Researcher: The target is a nuclear transport factor 2 family protein from the Sinorhizobium/Ensifer group.

Target sequence: MGTIDRAEIELPVQRQLEAYNARDIEAFMPWWADDCQYYAFPSTLLAGGAVEIRERHIERFKEPDLHGTVLTRIVVGNVVIDHETVARTFPEGKGEVDVVCIYEVENGKIAKAWFKISEQRHL

Starting nanobody, numbered sequentially along the chain: QVQLVESGGGLVRTGGSLRLSCAASGSISSLYPFKWYRQAPGLQREWIATIFSSGSTLYASSVEGRFTGSRENEETVYLYLNNLEPEDTAVYYCEVEDGYTEEVYWGQGTQVTVSS

Folding the sequences together gives this model.
Amino acid sequence: MGTIDRAEIELPVQRQLEAYNARDIEAFMPWWADDCQYYAFPSTLLAGGAVEIRERHIERFKEPDLHGTVLTRIVVGNVVIDHETVARTFPEGKGEVDVVCIYEVENGKIAKAWFKISEQRHL
Amino acid sequence: QVQLVESGGGLVRTGGSLRLSCAASGSISSLYPFKWYRQAPGLQREWIATIFSSGSTLYASSVEGRFTGSRENEETVYLYLNNLEPEDTAVYYCEVEDGYTEEVYWGQGTQVTVSS
């Protein structure tokens, strides 16, 4: 009683993933805080704030087979950690990557995120 | 591998103007945003502008209205520095992300010095 509800913490992460898989930028953006900082782990800023996150994903959503699948999810307090495989379209053809995705959730939105690409595979 | 080369820095009087260039070379299939940063002596590196693949731009409040970024093509961007003040003295760096690998590359920087 009185603890942070896991479902409430997961919600913005799950909703943005569903929008990502639909390549729907308008459904994607509400789940990100206006000032969200978006990193390559551990500290390389890829996008600072919602404007940059939006522009980044407009480009990413041009990939026709883009799809993230969560294999394992860990929730600790307000932090969600997902191991995803992500289907990508590379210049040399279709492939996929393993990604560790770390999300810090505040006030029903993702306030910070970190991504570590571990392995890239080609078909 | 991507290599970035900044150029166009120099010495200018207060109120002057400069144009900085950033050119990428190497094996790049797609470049996401170019970003401009600067670092004054003894200070942390400060973000100043982002130039998106579309050509649209975003600026830090400290430079908005005085600096203008533009994109010539997929491999080259400019930063126009106008109405320069002594506090704009810094090494100016450009940064780019490879959109496929998400690797980030930096140039070696170009010095801008604004005298009174």
């Amino acid at each position: 009683m009185g603890t942070i509800d896991r479902a409430e913490i997961e919600l913005p992460v799950q909703r943005q993933l569903e929008a990502y898989n639909a390549r729907d930028i308008e459904a994607f953006m509400p789940w990100w805080a206006d000032d969200c900082q978006y990193y390559a782990f551990p500290s390389t800023l890829l996008a600072g704030g919602a404007v940059e996150i939006r522009e980044r994903h407009i480009e990413r959503f041009k990939e026709p087979d883009l799809h993230g699948t969560v294999l394992t999810r860990i929730v600790v307090g307000n932090v969600v950690i997902d191991h995803e495989t992500v289907a990508r379209t590379f210049p040399e053809g279709k492939g996929e990557v393993d990604v560790v995705c770390i999300y810090e959730v505040e006030n029903g939105k993702i306030a910070k995120a970190w991504f570590k690409i571990s392995e890239q595979r080609h078909l | 591998q991507v290599q970035l080369v900044e150029s166009g820095g120099g010495l200018v009087r207060t109120g002057g103007s400069l144009r900085l260039s950033c050119a990428a070379s190497g094996s790049i299939s797609s470049l996401y945003p170019f970003k401009w940063y600067r670092q004054a002596p003894g200070l942390q590196r400060e973000w100043i502008a982002t130039i998106f693949s579309s050509g649209s731009t975003l600026y830090a409040s400290s430079v908005e209205g005085r600096f203008t970024g533009s994109r010539e093509n997929e491999e080259t961007v400019y930063l126009y520095l106008n109405n320069l003040e002594p506090e704009d003295t810094a090494v100016y760096y450009c940064e780019v992300e490879d959109g496929y690998t998400e690797e980030v590359y930096w140039g070696q920087g170009t010095q801008v010095t604004v005298s009174s």

Modeller: Every structure and outcome here comes from computational prediction, with no measurement of binding.

Researcher: The first trial makes Y32W, T50I and E97Q in the binder. Y32 lies against target R56 and E59, T50 hydrogen-bonds to target E52, and E97 touches target L46 and forms a salt bridge with R56. What happens?

Modeller: The variant is predicted to bind far worse, and it has no reliable placement. Isoleucine cannot make the hydrogen bond and glutamine lacks the charge for the salt bridge, so either loss could contribute.

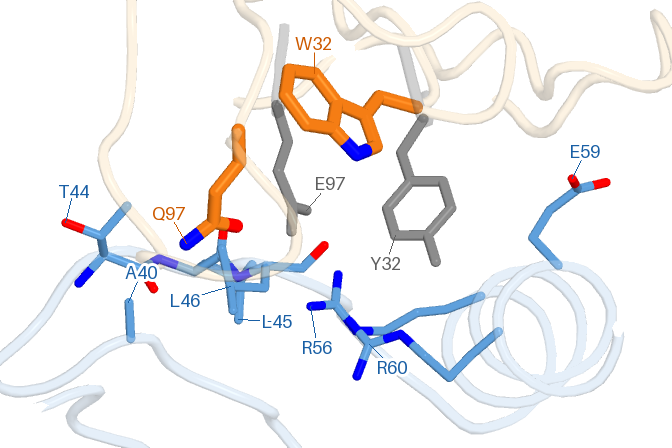
E97Q and Y32W, overlaid on the earlier pose near target L46, R56 and E59, with old side chains gray, new ones orange and target residues blue. Throughout, dashed lines are the polar contacts of just the one model drawn; the text follows the consensus of the predictions, so the two can differ.

Researcher: What about S54K and S56Y in CDR2? Both serines only graze target E55.

Modeller: Predicted affinity is lower. Y56 rests on target V51 and the backbone of binder Y100 gains a hydrogen bond to target R88, but K54 finds no lasting partner. A positive charge near glutamates does not guarantee a salt bridge.

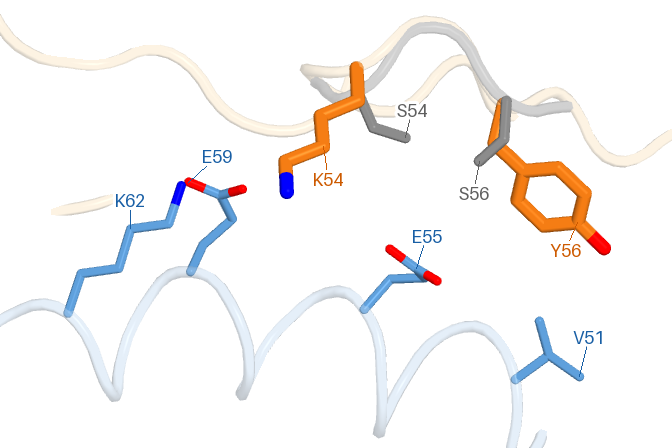
S56Y and S54K beside target V51, E55, E59 and K62.

Researcher: Next come S29N, Y32I and L58N. S29 brushes target P91, Y32 lies against R56 and E59, and L58 covers V51 and E52.

Modeller: These are predicted to be harmful. N29 still brushes P91, while I32 loses contact. N58 hydrogen-bonds to E52 but leaves V51. Binder K35 gains a bond to the target's L45 backbone and loses its salt bridge with E52. The new hydrogen bonds may not repay the lost packing and charge pairing.

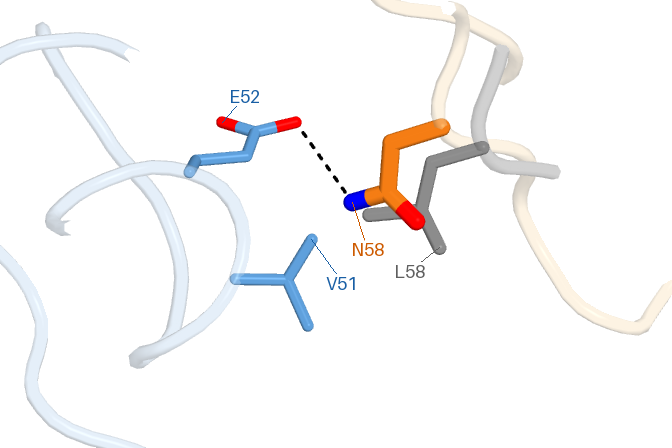
L58N next to target V51 and E52.

Researcher: And E97W with G99Y in CDR3? E97 touches target L46 and pairs with R56, while G99 skims R60 and R88.

Modeller: The pair is predicted to be severely damaging. W97 lies against L46 and R56 but cannot form the salt bridge. Y99 packs against target E59 and R60 and hydrogen-bonds to R60 and E63. Binder S54 gains a bond to E55, but K35 loses its bond to the L46 backbone and T50 its packing on E52. A bulky, neutral group at 97 may unsettle its neighbours, though the edits are not separated.

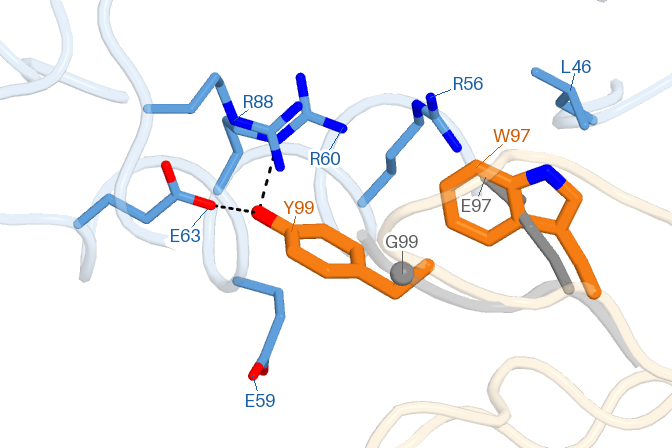
G99Y and E97W among target L46, R56, E59, R60, E63 and R88.

Researcher: How do Y32L, S53I and S54Y fare? Y32 contacts target R56 and E59, S53 hydrogen-bonds to E59, and S54 grazes E55.

Modeller: Predicted affinity is much lower, and the binding position is uncertain. Larger, more hydrophobic groups at 53 and 54 may suit this charged helix poorly, but there are no dependable contacts to confirm that.

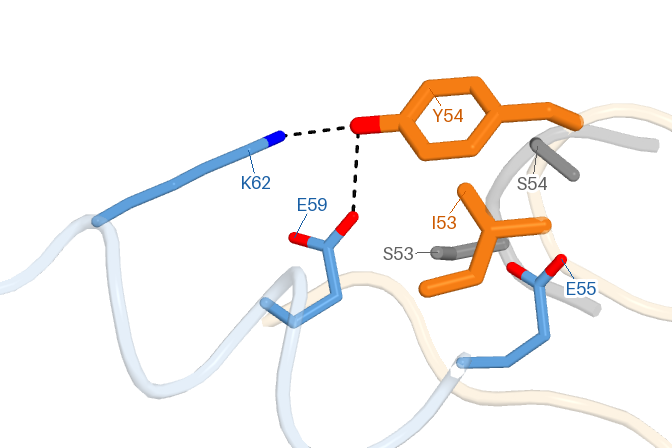
S54Y and S53I, shown with target E55, E59 and K62.

Researcher: Take F52S and S56A. Binder F52 spans target V51, E52 and E55, and S56 has only slight contact with E55.

Modeller: This design is predicted to bind worse. Both new residues touch E55, but position 52 no longer reaches V51 or E52. The likely cost is the lost ring, which covered valine and the carbon stems of the glutamates.

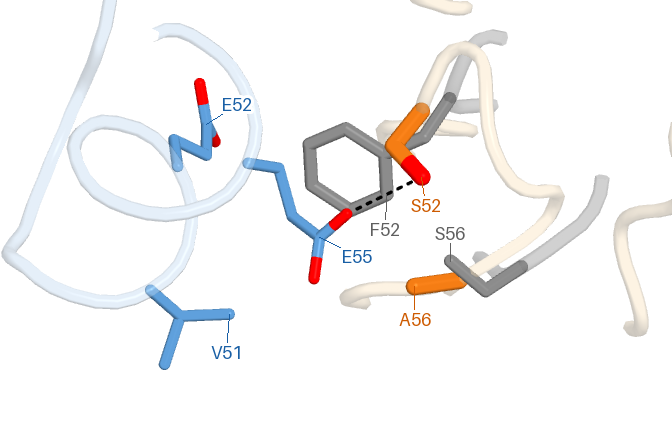
F52S and S56A facing target V51, E52 and E55.

Researcher: What of L58E, E95D and Y100K? L58 covers target V51 and E52, E95 has no regular partner, and Y100 rests on target F90 and P91.

Modeller: They are predicted to be very harmful, and no trustworthy pose emerges. In the parent's arrangement, E58 would bring negative charge close to E52, and K100 would remove a ring from a hydrophobic loop patch. Either could matter.

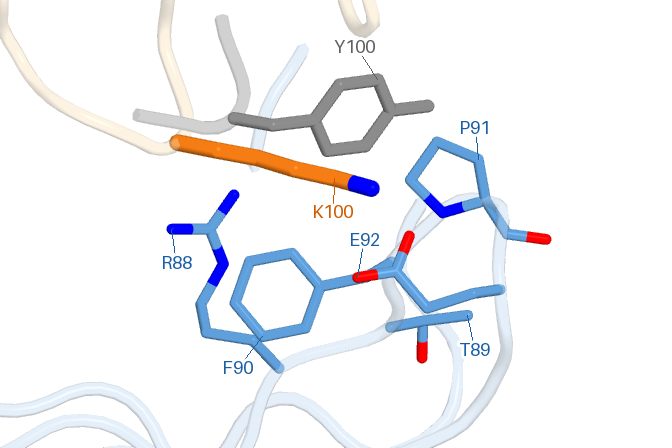
Y100K, overlaid on the earlier pose beside the target stretch from R88 to E92, including F90 and P91.

Researcher: Now G99F and V104D. G99 skims target R60 and R88, and V104 sits against target T44.

Modeller: The result is predicted to bind much worse. The binder adopts a different pose, with F99 on target S118 and D104 out of steady contact. Replacing a small hydrophobic contact with a charge may be costly, but the shift obscures each edit's part.

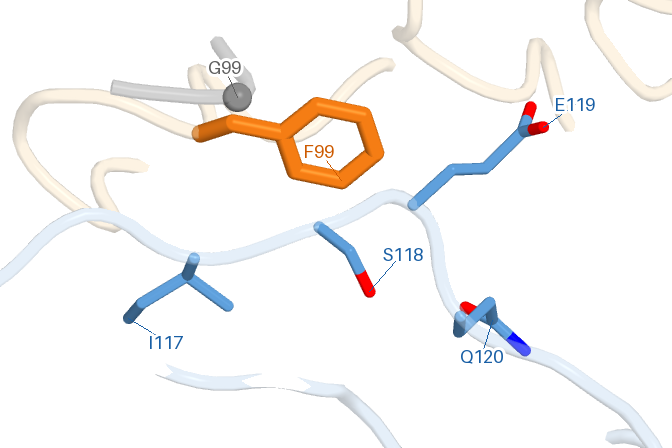
G99F near target I117, S118, E119 and Q120, with the old binder overlaid on the new pose.

Researcher: What do T50S and S53N do? T50 packs against target E52 and hydrogen-bonds to it, and S53 bonds to E59.

Modeller: They are predicted to be advantageous, so this becomes the parent sequence. S50 keeps the bond to E52 without the packing, while N53 both bonds to and rests on E59. Binder S54 gains a hydrogen bond to E55, and the G99 backbone gains one to R60. Keeping polar groups while altering their size may let the loops settle more closely.

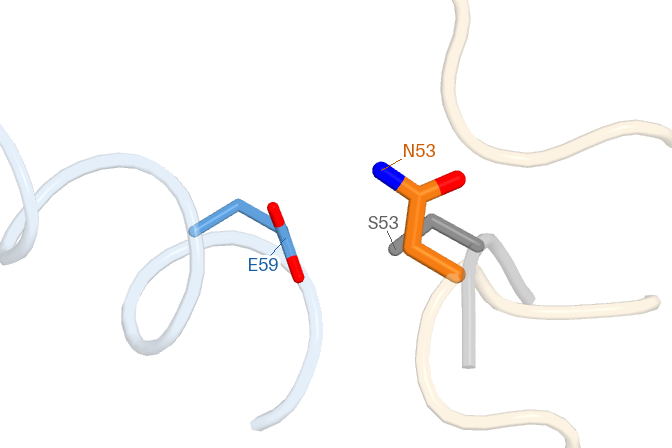
S53N beside target E59.

Researcher: From that parent, consider Y32D and T101V. Y32 now rests on target E59, and T101 just brushes target I117.

Modeller: The edits are predicted to be tolerated, with no clear gain, so the parent sequence stays. V101 still only brushes I117. D32 sits near the like charge of E59, and the G99 backbone loses a hydrogen bond to target R88. Those changes don't explain the level outcome, but the ring at 32 appears dispensable.

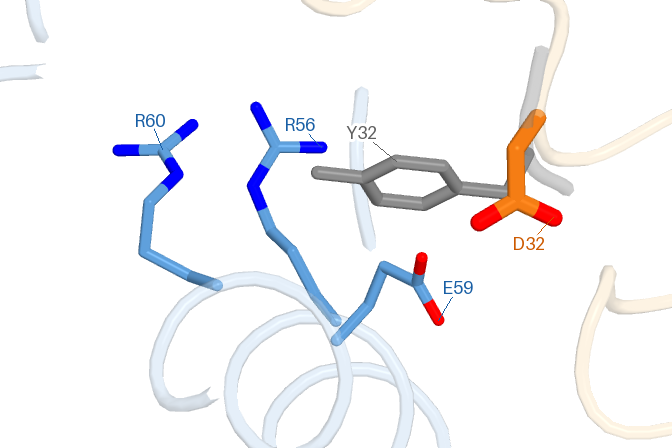
Y32D near target R56, E59 and R60.

Researcher: Then Y32G, N53S and G99Y? Y32 and N53 both contact target E59, N53 with a hydrogen bond, and the G99 backbone bonds to R60 and R88.

Modeller: Predicted affinity is higher, and all three carry into the parent sequence. G32 has no steady contact, the restored S53 only grazes E59, and binder L58 slips off E52. Y99, however, packs against E59 and R60 and hydrogen-bonds to R60 and E63, which plausibly outweighs those losses. It made the same contacts alongside E97W, suggesting that its value depends on its neighbours.

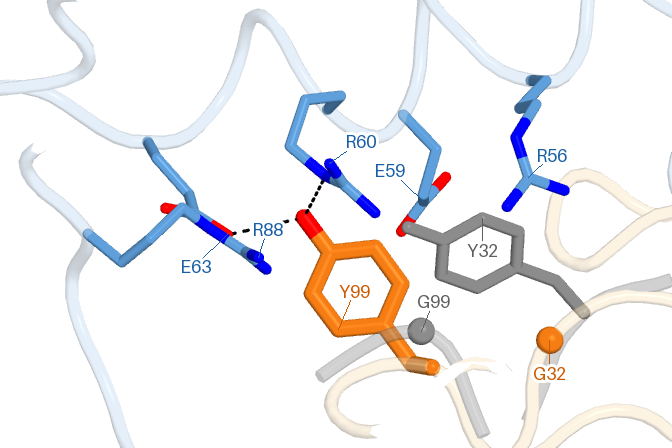
G99Y and Y32G with target R56, E59, R60, E63 and R88.

Researcher: What about G32N and S56L? G32 has no regular partner, and S56 grazes target E55.

Modeller: This variant is predicted to bind better and takes over as the parent sequence. N32 hydrogen-bonds to E59, L56 lies along E55, and L58 regains E52. An amide suits a glutamate's charged tip and leucine can cover its stem, so both edits may contribute.

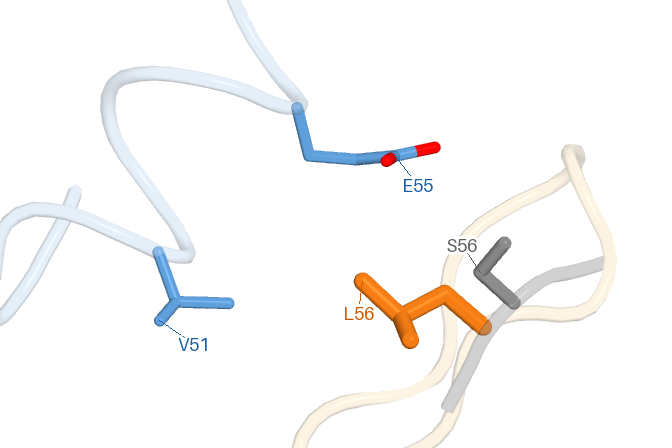
S56L alongside target V51 and E55.

Researcher: Next are N32I, L56Y and E97K. They replace the hydrogen bond to target E59, the packing on E55 and the salt bridge with R56.

Modeller: Predicted affinity is far lower. I32 loses contact, Y56 moves to V51, and K97 puts positive charge beside R56. Binder S53 gains a bond to E59, but K35 loses its bond to the L46 backbone, and S50 and L58 let go of E52. Repulsion at 97 is a plausible contributor.

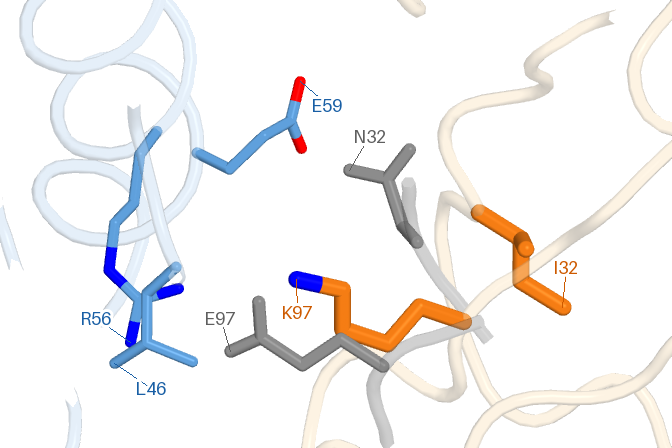
E97K and N32I near target L46, R56 and E59.

Researcher: And E97I, Y99D and E102L? E97 pairs with target R56, Y99 engages E59, R60 and E63, and E102 pairs with R56 and R60 while touching I117.

Modeller: Together they are predicted to be highly damaging. D99 forms salt bridges with R56, R60 and R88, I97 touches L46, and L102 touches A40, L46 and I117. Binder S53 and Y100 add contacts too. Yet K35 loses its links to L46 and E52, and S50 loses its bond to E52. An acid at 99 apparently cannot stand in for the two glutamates and the tyrosine.

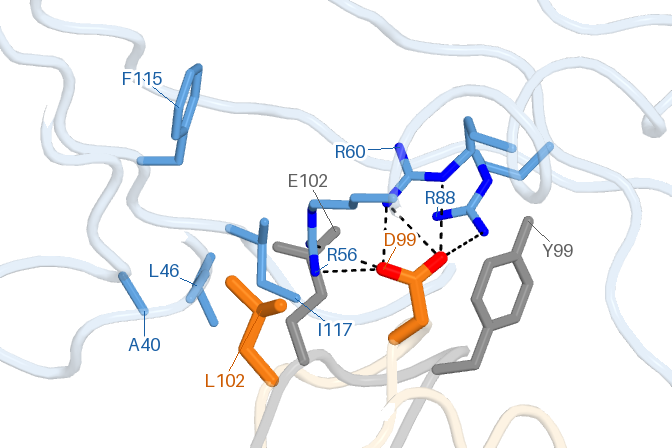
E102L and Y99D among target A40, L46, R56, R60, R88 and I117.

Researcher: How about S30H, L56S and E102V? S30 has no steady contact, L56 lies along target E55, and E102 bridges R56 and R60 and touches I117.

Modeller: The combination is predicted to bind worse. H30 reaches target P91 and V102 rests on L46 and I117, but position 102 loses both salt bridges. S56 only grazes E55, and binder S54 loses its bond there. The added packing probably fails to cover these losses.

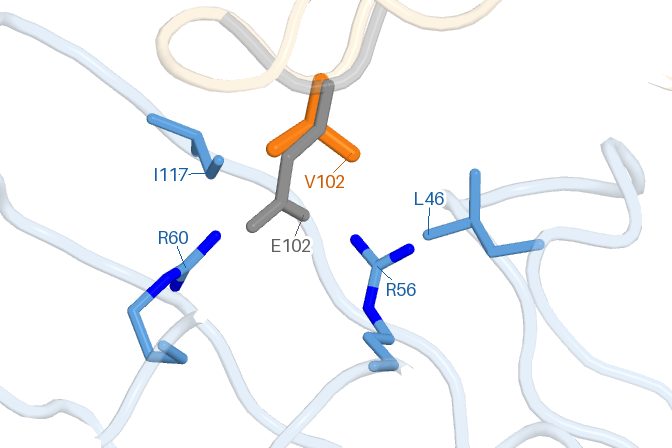
E102V with target L46, R56, R60 and I117.

Researcher: What happens with S54Y, L58H and E102D? S54 bonds to target E55, L58 covers V51 and E52, and E102 contacts R56, R60 and I117.

Modeller: They are predicted to be harmful. Y54 trades E55 for hydrogen bonds to target E59 and K62, and H58 keeps its packing while adding a bond to E52. D102 and binder E97 now touch L46. D102 still pairs with R56 but misses R60 and I117, so its shorter reach may matter despite the unchanged charge.

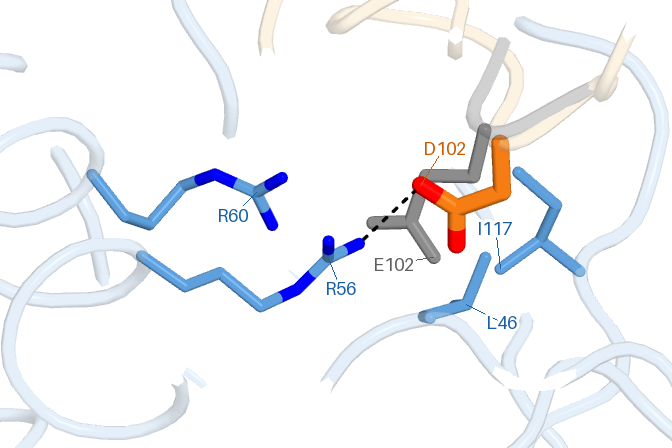
E102D beside target L46, R56, R60 and I117.

Researcher: Which design comes out best overall?

Modeller: The parent sequence reached with G32N and S56L. It differs from the start by Y32N, T50S, S56L and G99Y, and is predicted to bind far better, with a confidently modelled interface.

Final sequence: QVQLVESGGGLVRTGGSLRLSCAASGSISSLNPFKWYRQAPGLQREWIASIFSSGLTLYASSVEGRFTGSRENEETVYLYLNNLEPEDTAVYYCEVEDYYTEEVYWGQGTQVTVSS

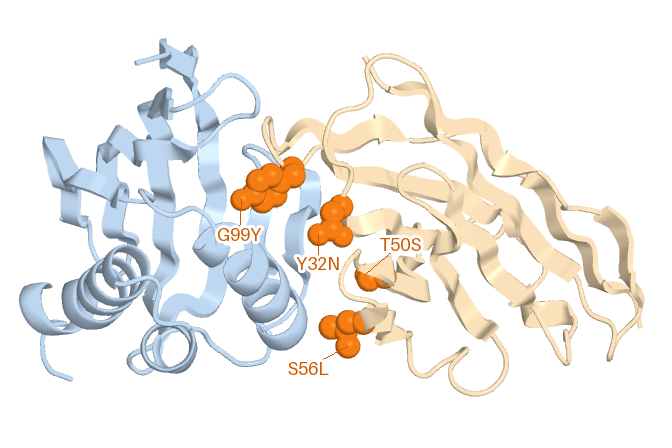
The final complex, with the target pale blue, the binder pale orange and side chains that differ from the start as orange spheres.

Researcher: What does this target want from a binder?

Modeller: The predictions favor matching the charges along its helix. Binder glutamates at 97 and 102 pair with target R56, and E102 also reaches R60 and I117. Binder K35 pairs with target E52 and bonds to the L46 backbone. Small polar side chains at binder N32, S50 and S54 donate hydrogen bonds to target E59, E52 and E55, respectively.

They also favor packing around those links: binder F52, L56 and L58 over the target's V51, E52 and E55 patch, Y100 on F90 and P91, and V104 on T44. Binder Y99 supplies both a ring and hydrogen bonding, engaging target E59, R60 and E63.

They argue against removing the charge at 97, neutralising or shortening 102, shrinking 52, enlarging 54, or replacing the hydrophobic groups at 58, 100 and 104 with polar or charged ones. Because the edits came in groups, these preferences for individual positions remain inferences.